Nanobody design against a cystatin-B-like protein from Boleophthalmus pectinirostris

Target sequence: MGASVTTPHEITPLQFADEEVKTMCYSVKGQVEQKTGQKYDTFEAKSFKTQDLDHGTSYFITVQVGANEHVDMYVIKELSGQLIVQGVQEFKEPQS

Starting nanobody (VHH): DVQLVESGGGLVQAGGSLRVSCAASGRTSSIMVVGWFRQAPGKEREFVAAINLIYGRTYYADSVKGRFTISRDSAKNTVYLQMNSLKPEDTAVYYCAALYAGFVMRINYEDDYEYWGQGTQVTVSS

Predicted starting complex, target first:
């Protein structure tokens, strides 16, 4: 049995958040808040992409956190079903 | 340690095109984002474009959307900024920068970028 070459699978096209992704998003909100030091009044998954990995599935989730405010959240769902938040990418225009 | 070296700057007429490159060497495997910033004389350095190296997601300042394209060649550890339809206002020193993995990655905030190149001059004449 030859060694498996770890080649990233294609990232899926953008999809609207379904019930599974919305549930995943809610379940990690506290984890995100603890690490960012922010409290989010809104934390609603809007859309996502996935990428299959050897050890699970990577989810790239666009999360609405304010009226005109989104963050892109990177979560790995391990084969066990465990969710590991890897990070949050922010892109906010500076005021003035 | 990571070293970033920009190249490809020069003088170009308005309406022209130029491609600048950012070559990374050293411990490049932990770089999550490569960004381009620019600084015109007498102005603050500003965000131009960035690319997330895991998924290839790209980000652009409004002032360059539709004119500039950021891309990567992972085999060469090089990120490119293709600048089309150049305007005199695009004249600046262009810097590439690397943002390492961290829980919060503020892609358009220069303070979050840990390693910086020396810059390459782009001059757009009228």
């Amino acid at each position: 049995m030859g060694a498996s070459v770890t080649t990233p699978h294609e990232i899926t096209p953008l999809q609207f958040a379904d019930e599974e992704v919305k549930t995943m998003c809610y379940s990690v909100k506290g984890q995100v808040e603890q690490k960012t030091g922010q409290k989010y009044d809104t934390f609603e998954a809007k859309s996502f992409k996935t990428q299959d990995l050897d050890h699970g599935t990577s989810y790239f989730i666009t999360v609405q956190v304010g009226a005109n405010e989104h963050v892109d959240m990177y979560v790995i769902k391990e084969l066990s079903g465990q969710l590991i938040v890897q990070g949050v990418q922010e892109f906010k225009e500076p005021q003035s | 340690d990571v070293q970033l070296v920009e190249s490809g700057g020069g003088l170009v007429q308005a309406g022209g095109s130029l491609r600048v490159s950012c070559a990374a060497s050293g411990r490049t495997s932990s770089i999550m984002v490569v960004g381009w910033f620019r600084q015109a004389p007498g102005k603050e350095r500003e965000f131009v474009a960035a690319i997330n190296l895991i998924y290839g997601r790209t980000y652009y300042a409004d002032s360059v959307k539709g004119r500039f394209t950021i891309s990567r060649d992972s085999a060469k550890n090089t990120v490119y900024l293709q600048m089309n339809s150049l305007k005199p206002e695009d004249t600046a020193v262009y810097y590439c920068a690397a943002l390492y993995a961290g829980f919060v990655m503020r892609i358009n905030y220069e303070d979050d970028y840990e390693y910086w190149g020396q810059g390459t001059q782009v001059t757009v004449s009228s």

The site on this cystatin-B-like target centres on β-strands that carry Lys49, Phe60, Thr62, Asp72, Tyr74 and the run from Gln86 to Glu90. A helix contributes Lys35 and Thr36, and loops add residues including Ile11 and Phe91 to Pro94. Numbering is sequential along each chain and follows no antibody scheme.

All structures and changes in binding here come from computation, not measurement. Each variant makes substitutions in the incumbent, the best binder so far, and is compared with it. The first incumbent is the starting nanobody, which has no reliable pose on the target.

Variant 1. Tyr55Arg + Ile107Glu puts charges into CDR2 and CDR3, at positions with no assignable contacts. Predicted affinity decreases, and the starting design stays. The variant also lacks a reliable pose, so contacts cannot explain the loss.

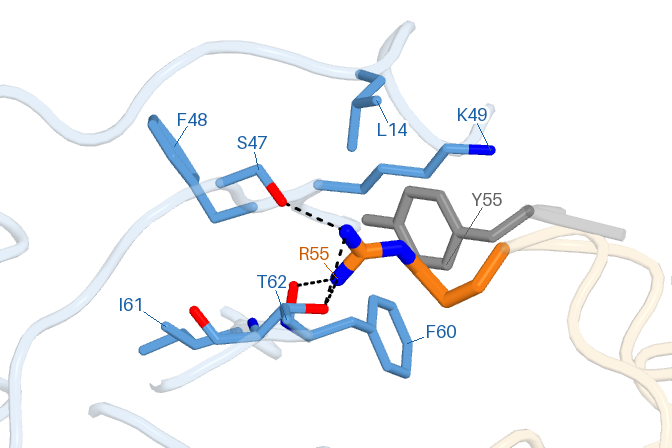
Tyr55Arg near target Lys49, Phe60 and Thr62, with the earlier binder overlaid on the new pose, the old side chain gray, the new one orange and target residues blue. Dashes in these pictures mark polar contacts in a single prediction; some don't hold up in repeat predictions, and the text doesn't count them.

Variant 2. Phe103Met replaces a CDR3 ring, whose partners are unknown, with a flexible hydrophobic chain. The variant performs about as well as the incumbent in silico and is set aside. Its placement on the target remains uncertain.

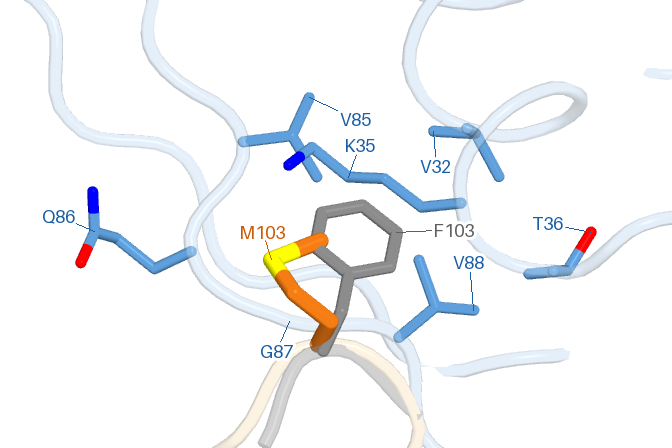
Phe103Met beside target Lys35, Thr36 and Val88.

Variant 3. Phe103Leu puts a branched aliphatic side chain at the same position. Predicted affinity is essentially unchanged, so Phe103 stays. Leu103 makes a backbone hydrogen bond with target Gln86, but this contact needs no particular side chain and brings no evident benefit.

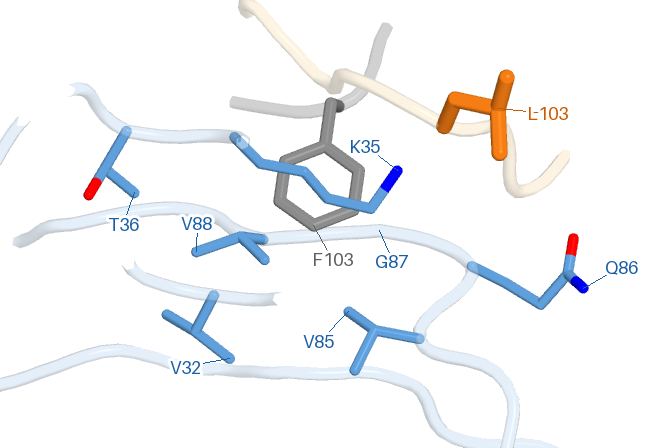
Leucine replacing binder Phe103, near target Lys35, Gln86 and Val88.

Variant 4. Tyr55Leu + Arg57Gly shrinks two CDR2 residues that have no defined contacts. The variant outperforms the starting design by a wide margin in silico and becomes the incumbent. It has a credible pose, with Leu55 against target Lys49, Phe60 and Asp72, and Gly57 making no lasting contact. Leucine may fit this patch better than tyrosine, or losing arginine may relieve crowding or repulsion near target Lys49. Neither substitution can be credited alone.

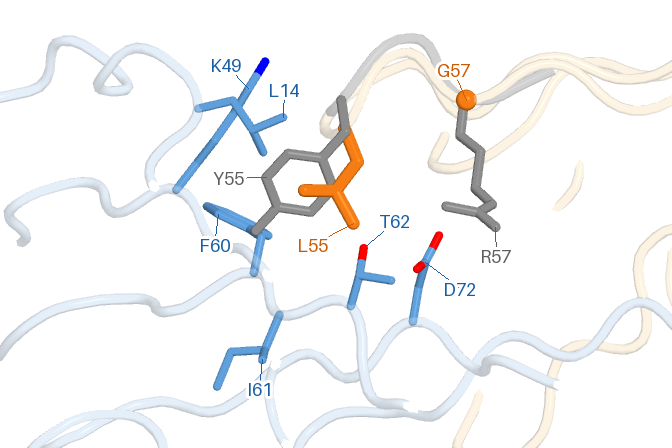
Tyr55Leu + Arg57Gly near target Lys49, Phe60 and Asp72, with the earlier binder overlaid on the new pose.

Variant 5. Asn52Met + Ile54Leu + Ile107Met alters both CDR2 and CDR3. Asn52 hydrogen bonds to target Tyr74 and Gln89. Ile54 rests on target Ile11 and Phe60, and Ile107 on target Gln89 and Phe91, their backbones bonding to target Lys49 and Glu90 respectively. Predicted affinity decreases sharply, and the incumbent stands. No dependable pose survives. Losing the Asn52 amide is a plausible cause, though either isoleucine's shape could also matter.

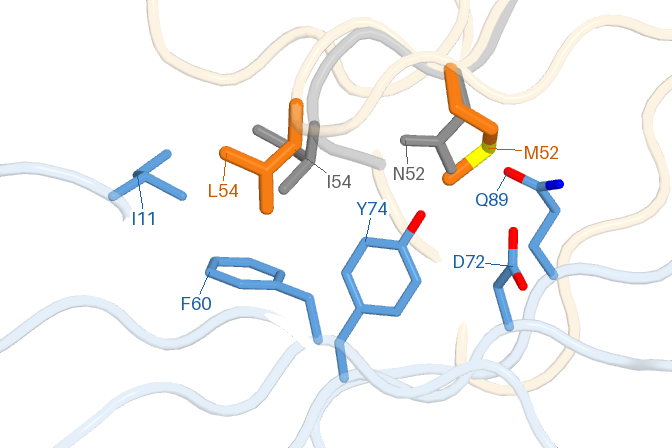
Asn52Met + Ile54Leu overlaid on the earlier design's pose, with target Phe60, Tyr74 and Gln89.

Variant 6. Arg106Asn shortens and neutralizes a CDR3 residue that only grazes target Glu90. The computed result is a tie, and Arg106 remains. Asn106 brushes target Glu90 and Lys92. Binder Met32 gains contact with target Phe60, while Phe103 and Met105 lose some contacts along target Gly87 and Val88. The side chain at 106 seems peripheral.

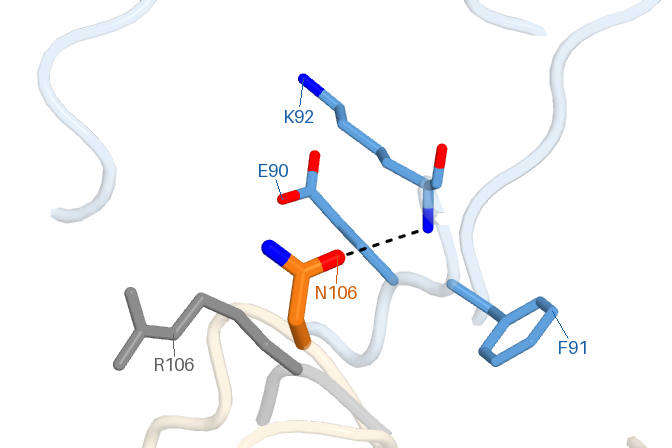
Arg106Asn alongside target Glu90, Phe91 and Lys92.

Variant 7. Asn52Tyr + Ile54Trp + Tyr59His changes the residues facing target Tyr74 and Phe60, together with Tyr59, which hydrogen bonds to target Asp72 and Gln89 and lies against target Phe91. This variant heavily underperforms in silico and is dropped. It can no longer be placed with confidence. Large rings at 52 and 54 may not fit against the sheet, although their effect cannot be separated from that of His59.

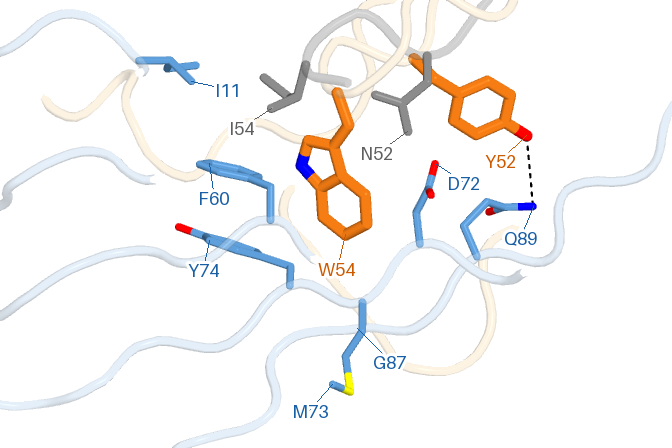
Asn52Tyr + Ile54Trp with target Phe60, Asp72, Tyr74 and Gln89.

Variant 8. Tyr59Leu, on its own, removes the phenol that meets target Asp72, Gln89 and Phe91. Predicted affinity decreases, so tyrosine is kept. Leu59 merely skims target Lys92. Binder Phe47 also loses target Phe91, and Asn52 and Met105 lose target Tyr74. The tyrosine probably supports neighbouring contacts as well as making its own.

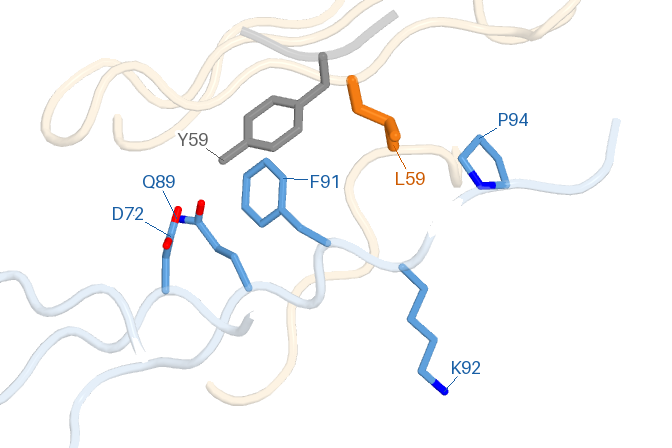
Tyr59Leu near target Asp72, Gln89, Phe91 and Lys92.

Variant 9. Leu55Glu + Tyr59Thr + Met105Lys replaces the leucine on target Phe60, the tyrosine on target Phe91, and a CDR3 methionine. Met105 covers target Tyr74 and Gly87 to Gln89, pairing its backbone with target Val88 and Glu90. A large decrease in predicted affinity leaves the incumbent in place. The pose becomes indeterminate, plausibly because charges are costly to bury where hydrophobic residues sat, and because the Tyr59 ring is gone.

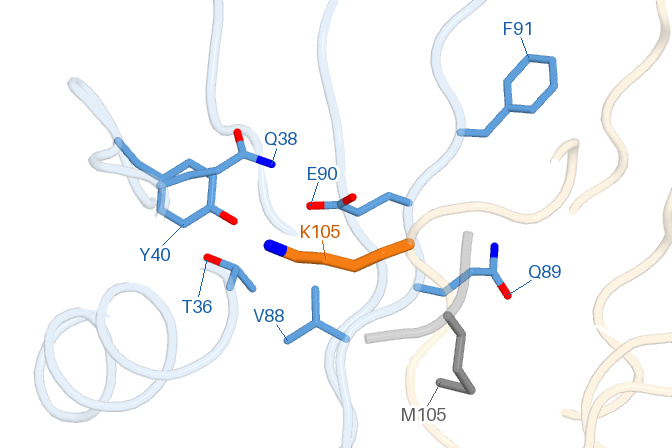
Met105Lys overlaid on the earlier design's pose, near target Val88, Gln89 and Glu90.

Variant 10. Ala101Leu enlarges a CDR3 residue that makes no persistent target contact. The variant outperforms the incumbent in silico and replaces it. Leu101 reaches target Tyr74 and Gln86, so the gain likely comes from covering surface that alanine is too short to touch.

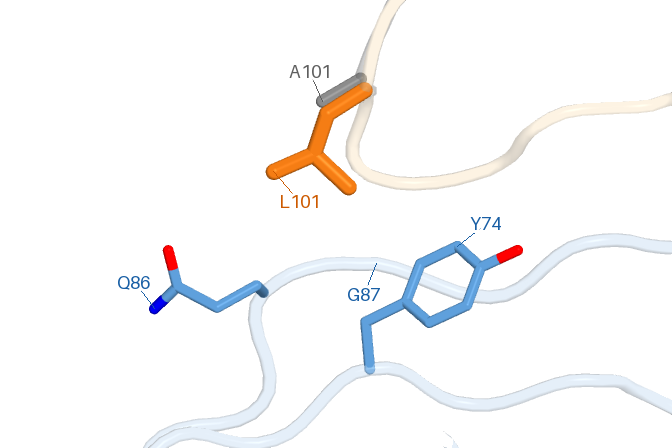
Ala101Leu beside target Tyr74, Gln86 and Gly87.

Variant 11. Phe103Glu exchanges a ring for an acid. Phe103 leans on target Lys35 and shares a backbone hydrogen bond with target Val88. Predicted affinity increases, and Glu103 is carried forward. It keeps the backbone bond and forms a salt bridge with target Lys35. Charge pairing may help, but so may simply removing a bulky ring beside the helix.

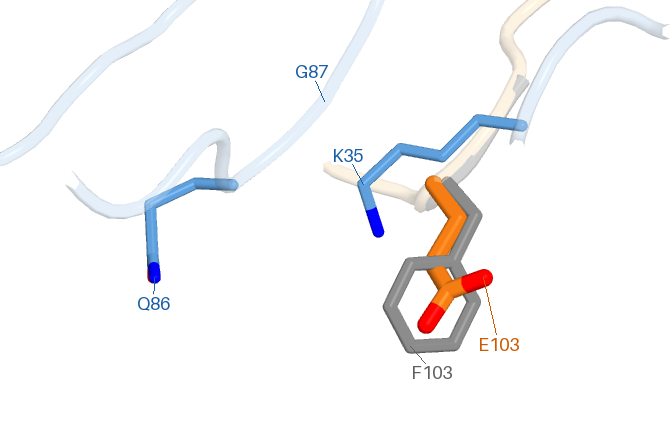
Phe103Glu with target Lys35, Gln86 and Gly87.

Variant 12. Gly57His + Tyr109Asp changes a glycine with no stable partner and a tyrosine in light contact with target Lys92. Predicted affinity holds level, and the pair is not adopted. His57 hydrogen bonds to target Thr62 and Asp72, while Asp109 makes no consistent contact. A gain and a loss may cancel, or both may be negligible.

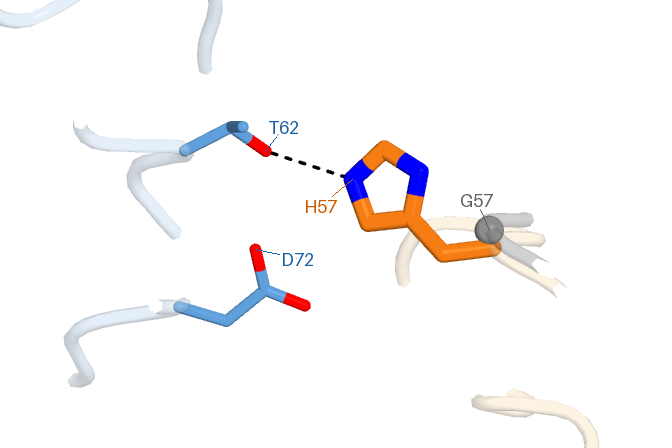
Gly57His near target Thr62 and Asp72.

Variant 13. Ile31Leu + Gly56Asp + Tyr100Arg changes a residue in each CDR, none in regular contact with the target. In silico the variant matches the incumbent, which stays. Salt bridges appear from Asp56 to target Lys49 and from binder Lys65 to target Glu93, while Leu31 and Arg100 remain unengaged. Binder Asn52 loses its bond to target Asp72, and Met105 its contact with target Gly87, perhaps offsetting the new charge pairs.

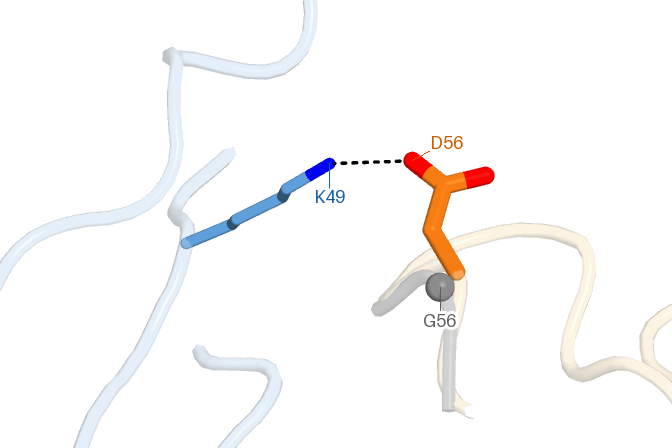
Gly56Asp beside target Lys49.

Variant 14. Met32Val + Val33Ala + Gly57His trims CDR1 and revisits the contact-free Gly57. Met32 sits on target Tyr74, and Val33 just reaches target Gln89. Predicted affinity increases, and all three substitutions enter the incumbent. Val32 still meets target Tyr74, Ala33 has no steady partner, and His57 lies against target Thr62, hydrogen bonding to it and to target Asp72. Binder Ile54 trades target Ile11 for Tyr74, and Tyr109 settles onto target Lys92. Histidine makes similar bonds in variant 12 without a gain, so the benefit may depend on the smaller CDR1 residues or on keeping Tyr109.

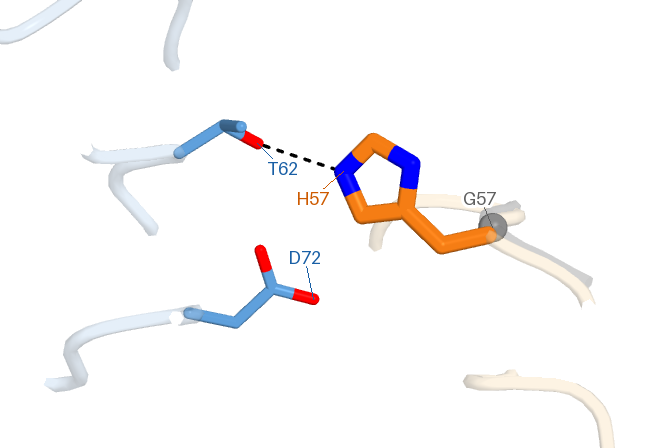
Histidine replacing binder Gly57, with target Thr62 and Asp72.

Variant 15. Glu103Ile removes the acid paired with target Lys35. There is no appreciable change in predicted affinity, and Glu103 is retained. Ile103 packs against that lysine and preserves the backbone bond to target Val88. Binder Val104 loses target Lys35, while Arg106 gains target Lys92. The salt bridge thus appears replaceable by aliphatic packing.

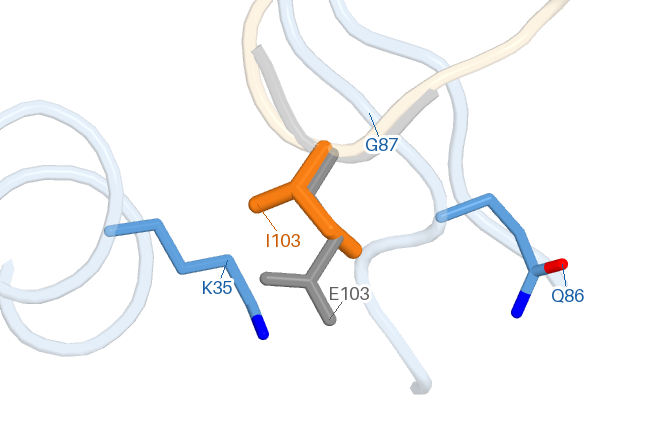
Glu103Ile near target Lys35, Gln86 and Gly87.

Variant 16. Tyr59Asn puts a small amide where tyrosine bonds to target Gln89 and rests on target Phe91. The variant underperforms in silico and is discarded. Asn59 still touches target Phe91 but lacks the hydrogen bond, and the links from binder Asn52 to target Asp72 and from His57 to target Thr62 also go. Taken with variant 8, this suggests the position needs tyrosine's combination of reach, ring and hydroxyl.

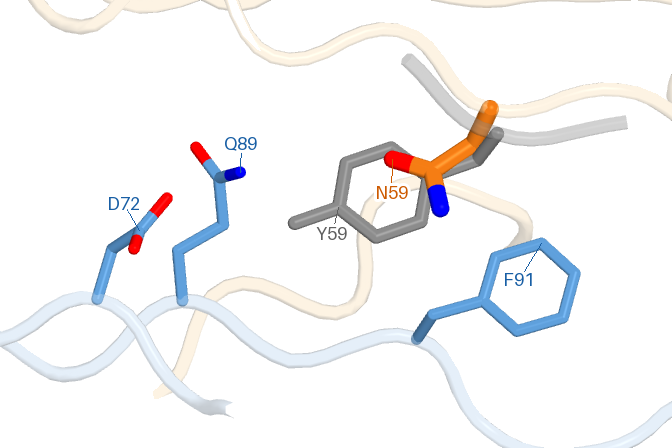
Tyr59Asn with target Asp72, Gln89 and Phe91.

Variant 17. Ile54Ala + Leu55Glu alters the hydrophobic pair on target Phe60, where Ile54 also meets target Tyr74 and Leu55 meets target Lys49 and Asp72. Predicted affinity decreases, and neither is kept. Ala54 retains target Phe60 but loses Tyr74. Glu55 hydrogen bonds to target Thr62 and the Ile61 backbone, yet sits close to the negative target Asp72, and binder His57 loses its Thr62 bond. Repulsion and reduced packing probably outweigh the new bonds.

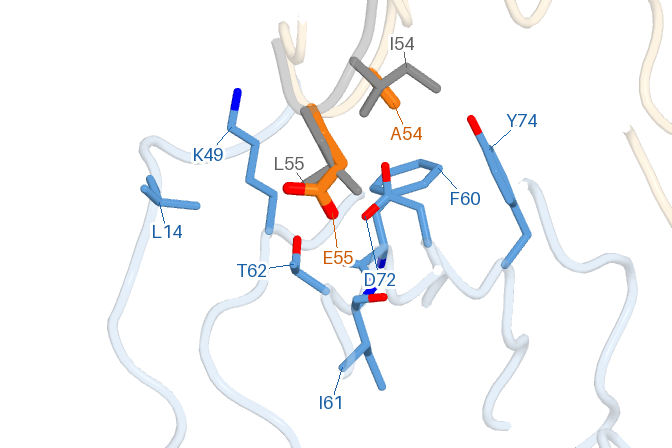
Ile54Ala + Leu55Glu among target Phe60, Thr62, Asp72 and Tyr74.

Variant 18. Asn52Arg + Glu103Tyr replaces the amide bonded to target Asp72, Tyr74 and Gln89 and the acid paired with target Lys35. The variant underperforms greatly in silico, so the incumbent holds. Arg52 forms a salt bridge with target Asp72, but the asparagine's bonds vanish, as do those from His57 to target Asp72 and Tyr59 to target Gln89. Tyr103 bonds to target Gln31 and contacts target Lys35 and Val85. Disruption of the CDR2 network seems the likelier cause, though a ring at 103 may contribute.

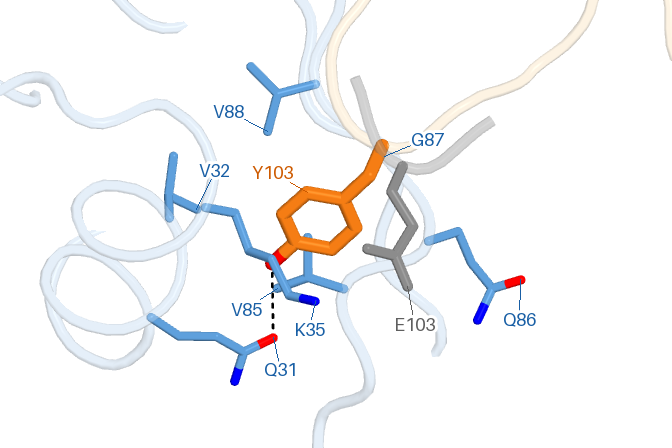
Glu103Tyr beside target Gln31, Lys35 and Val85.

Variant 19. Asn108Gly + Tyr109Asn shrinks two CDR3 residues lying on target Lys92. Asn108 also bonds to that lysine's backbone and touches target Phe91. Predicted affinity stays about the same, and the incumbent is unchanged. Gly108 only skirts the target loop, Asn109 disengages, and binder Asp62 gains a backbone hydrogen bond to target Glu93. These side chains at the rim appear to add little.

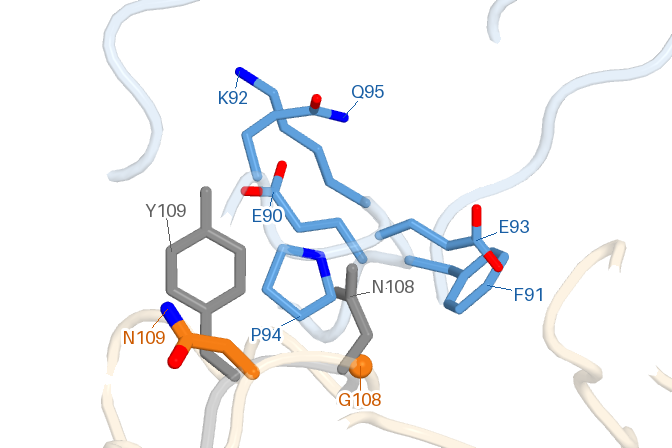
Asn108Gly + Tyr109Asn along target Phe91, Lys92 and Pro94.

The best design overall is variant 14, which has a confidently modelled interface and far outperforms the starting nanobody in silico. Relative to the start it carries Met32Val + Val33Ala + Tyr55Leu + Arg57His + Ala101Leu + Phe103Glu.

Final sequence: DVQLVESGGGLVQAGGSLRVSCAASGRTSSIVAVGWFRQAPGKEREFVAAINLILGHTYYADSVKGRFTISRDSAKNTVYLQMNSLKPEDTAVYYCAALYLGEVMRINYEDDYEYWGQGTQVTVSS

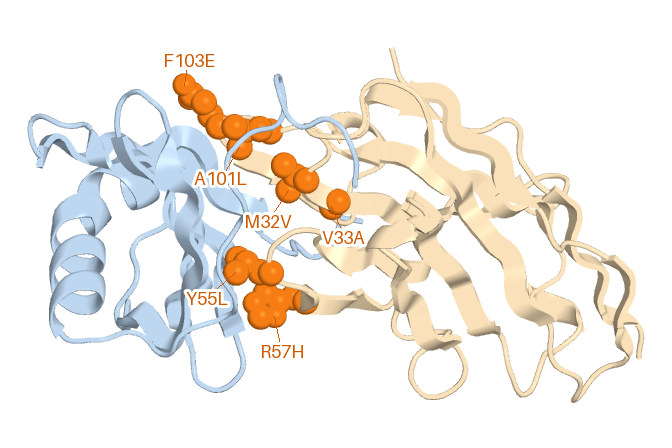
The whole final complex, with the target pale blue, the binder pale orange and side chains that differ from the start as orange spheres.

The predictions favor a binder whose CDR2 brings both hydrophobic and polar groups to the target sheet. Medium aliphatic residues, Ile54 and Leu55, cover target Phe60, while Asn52, His57 and Tyr59 form a hydrogen bond network across target Thr62, Asp72, Tyr74 and Gln89. Tyrosine at 59 has direct support from single substitutions, whereas the other CDR2 preferences are inferred from combinations.

In CDR3, the predictions favor leucine at 101 against target Tyr74, and backbone pairing from positions 103, 105 and 107 to target Val88 and Glu90, with hydrophobic Met105 and Ile107 lying over that strand. Glutamate and isoleucine serve about equally at 103. Binder positions 106, 108 and 109 tolerate the substitutions tried, and extra salt bridges bring no dependable predicted gain. The changes to avoid are bulky residues at 52, a large ring or a much shorter chain at 54, charges at 55, 105 or 107, and loss of the tyrosine at 59.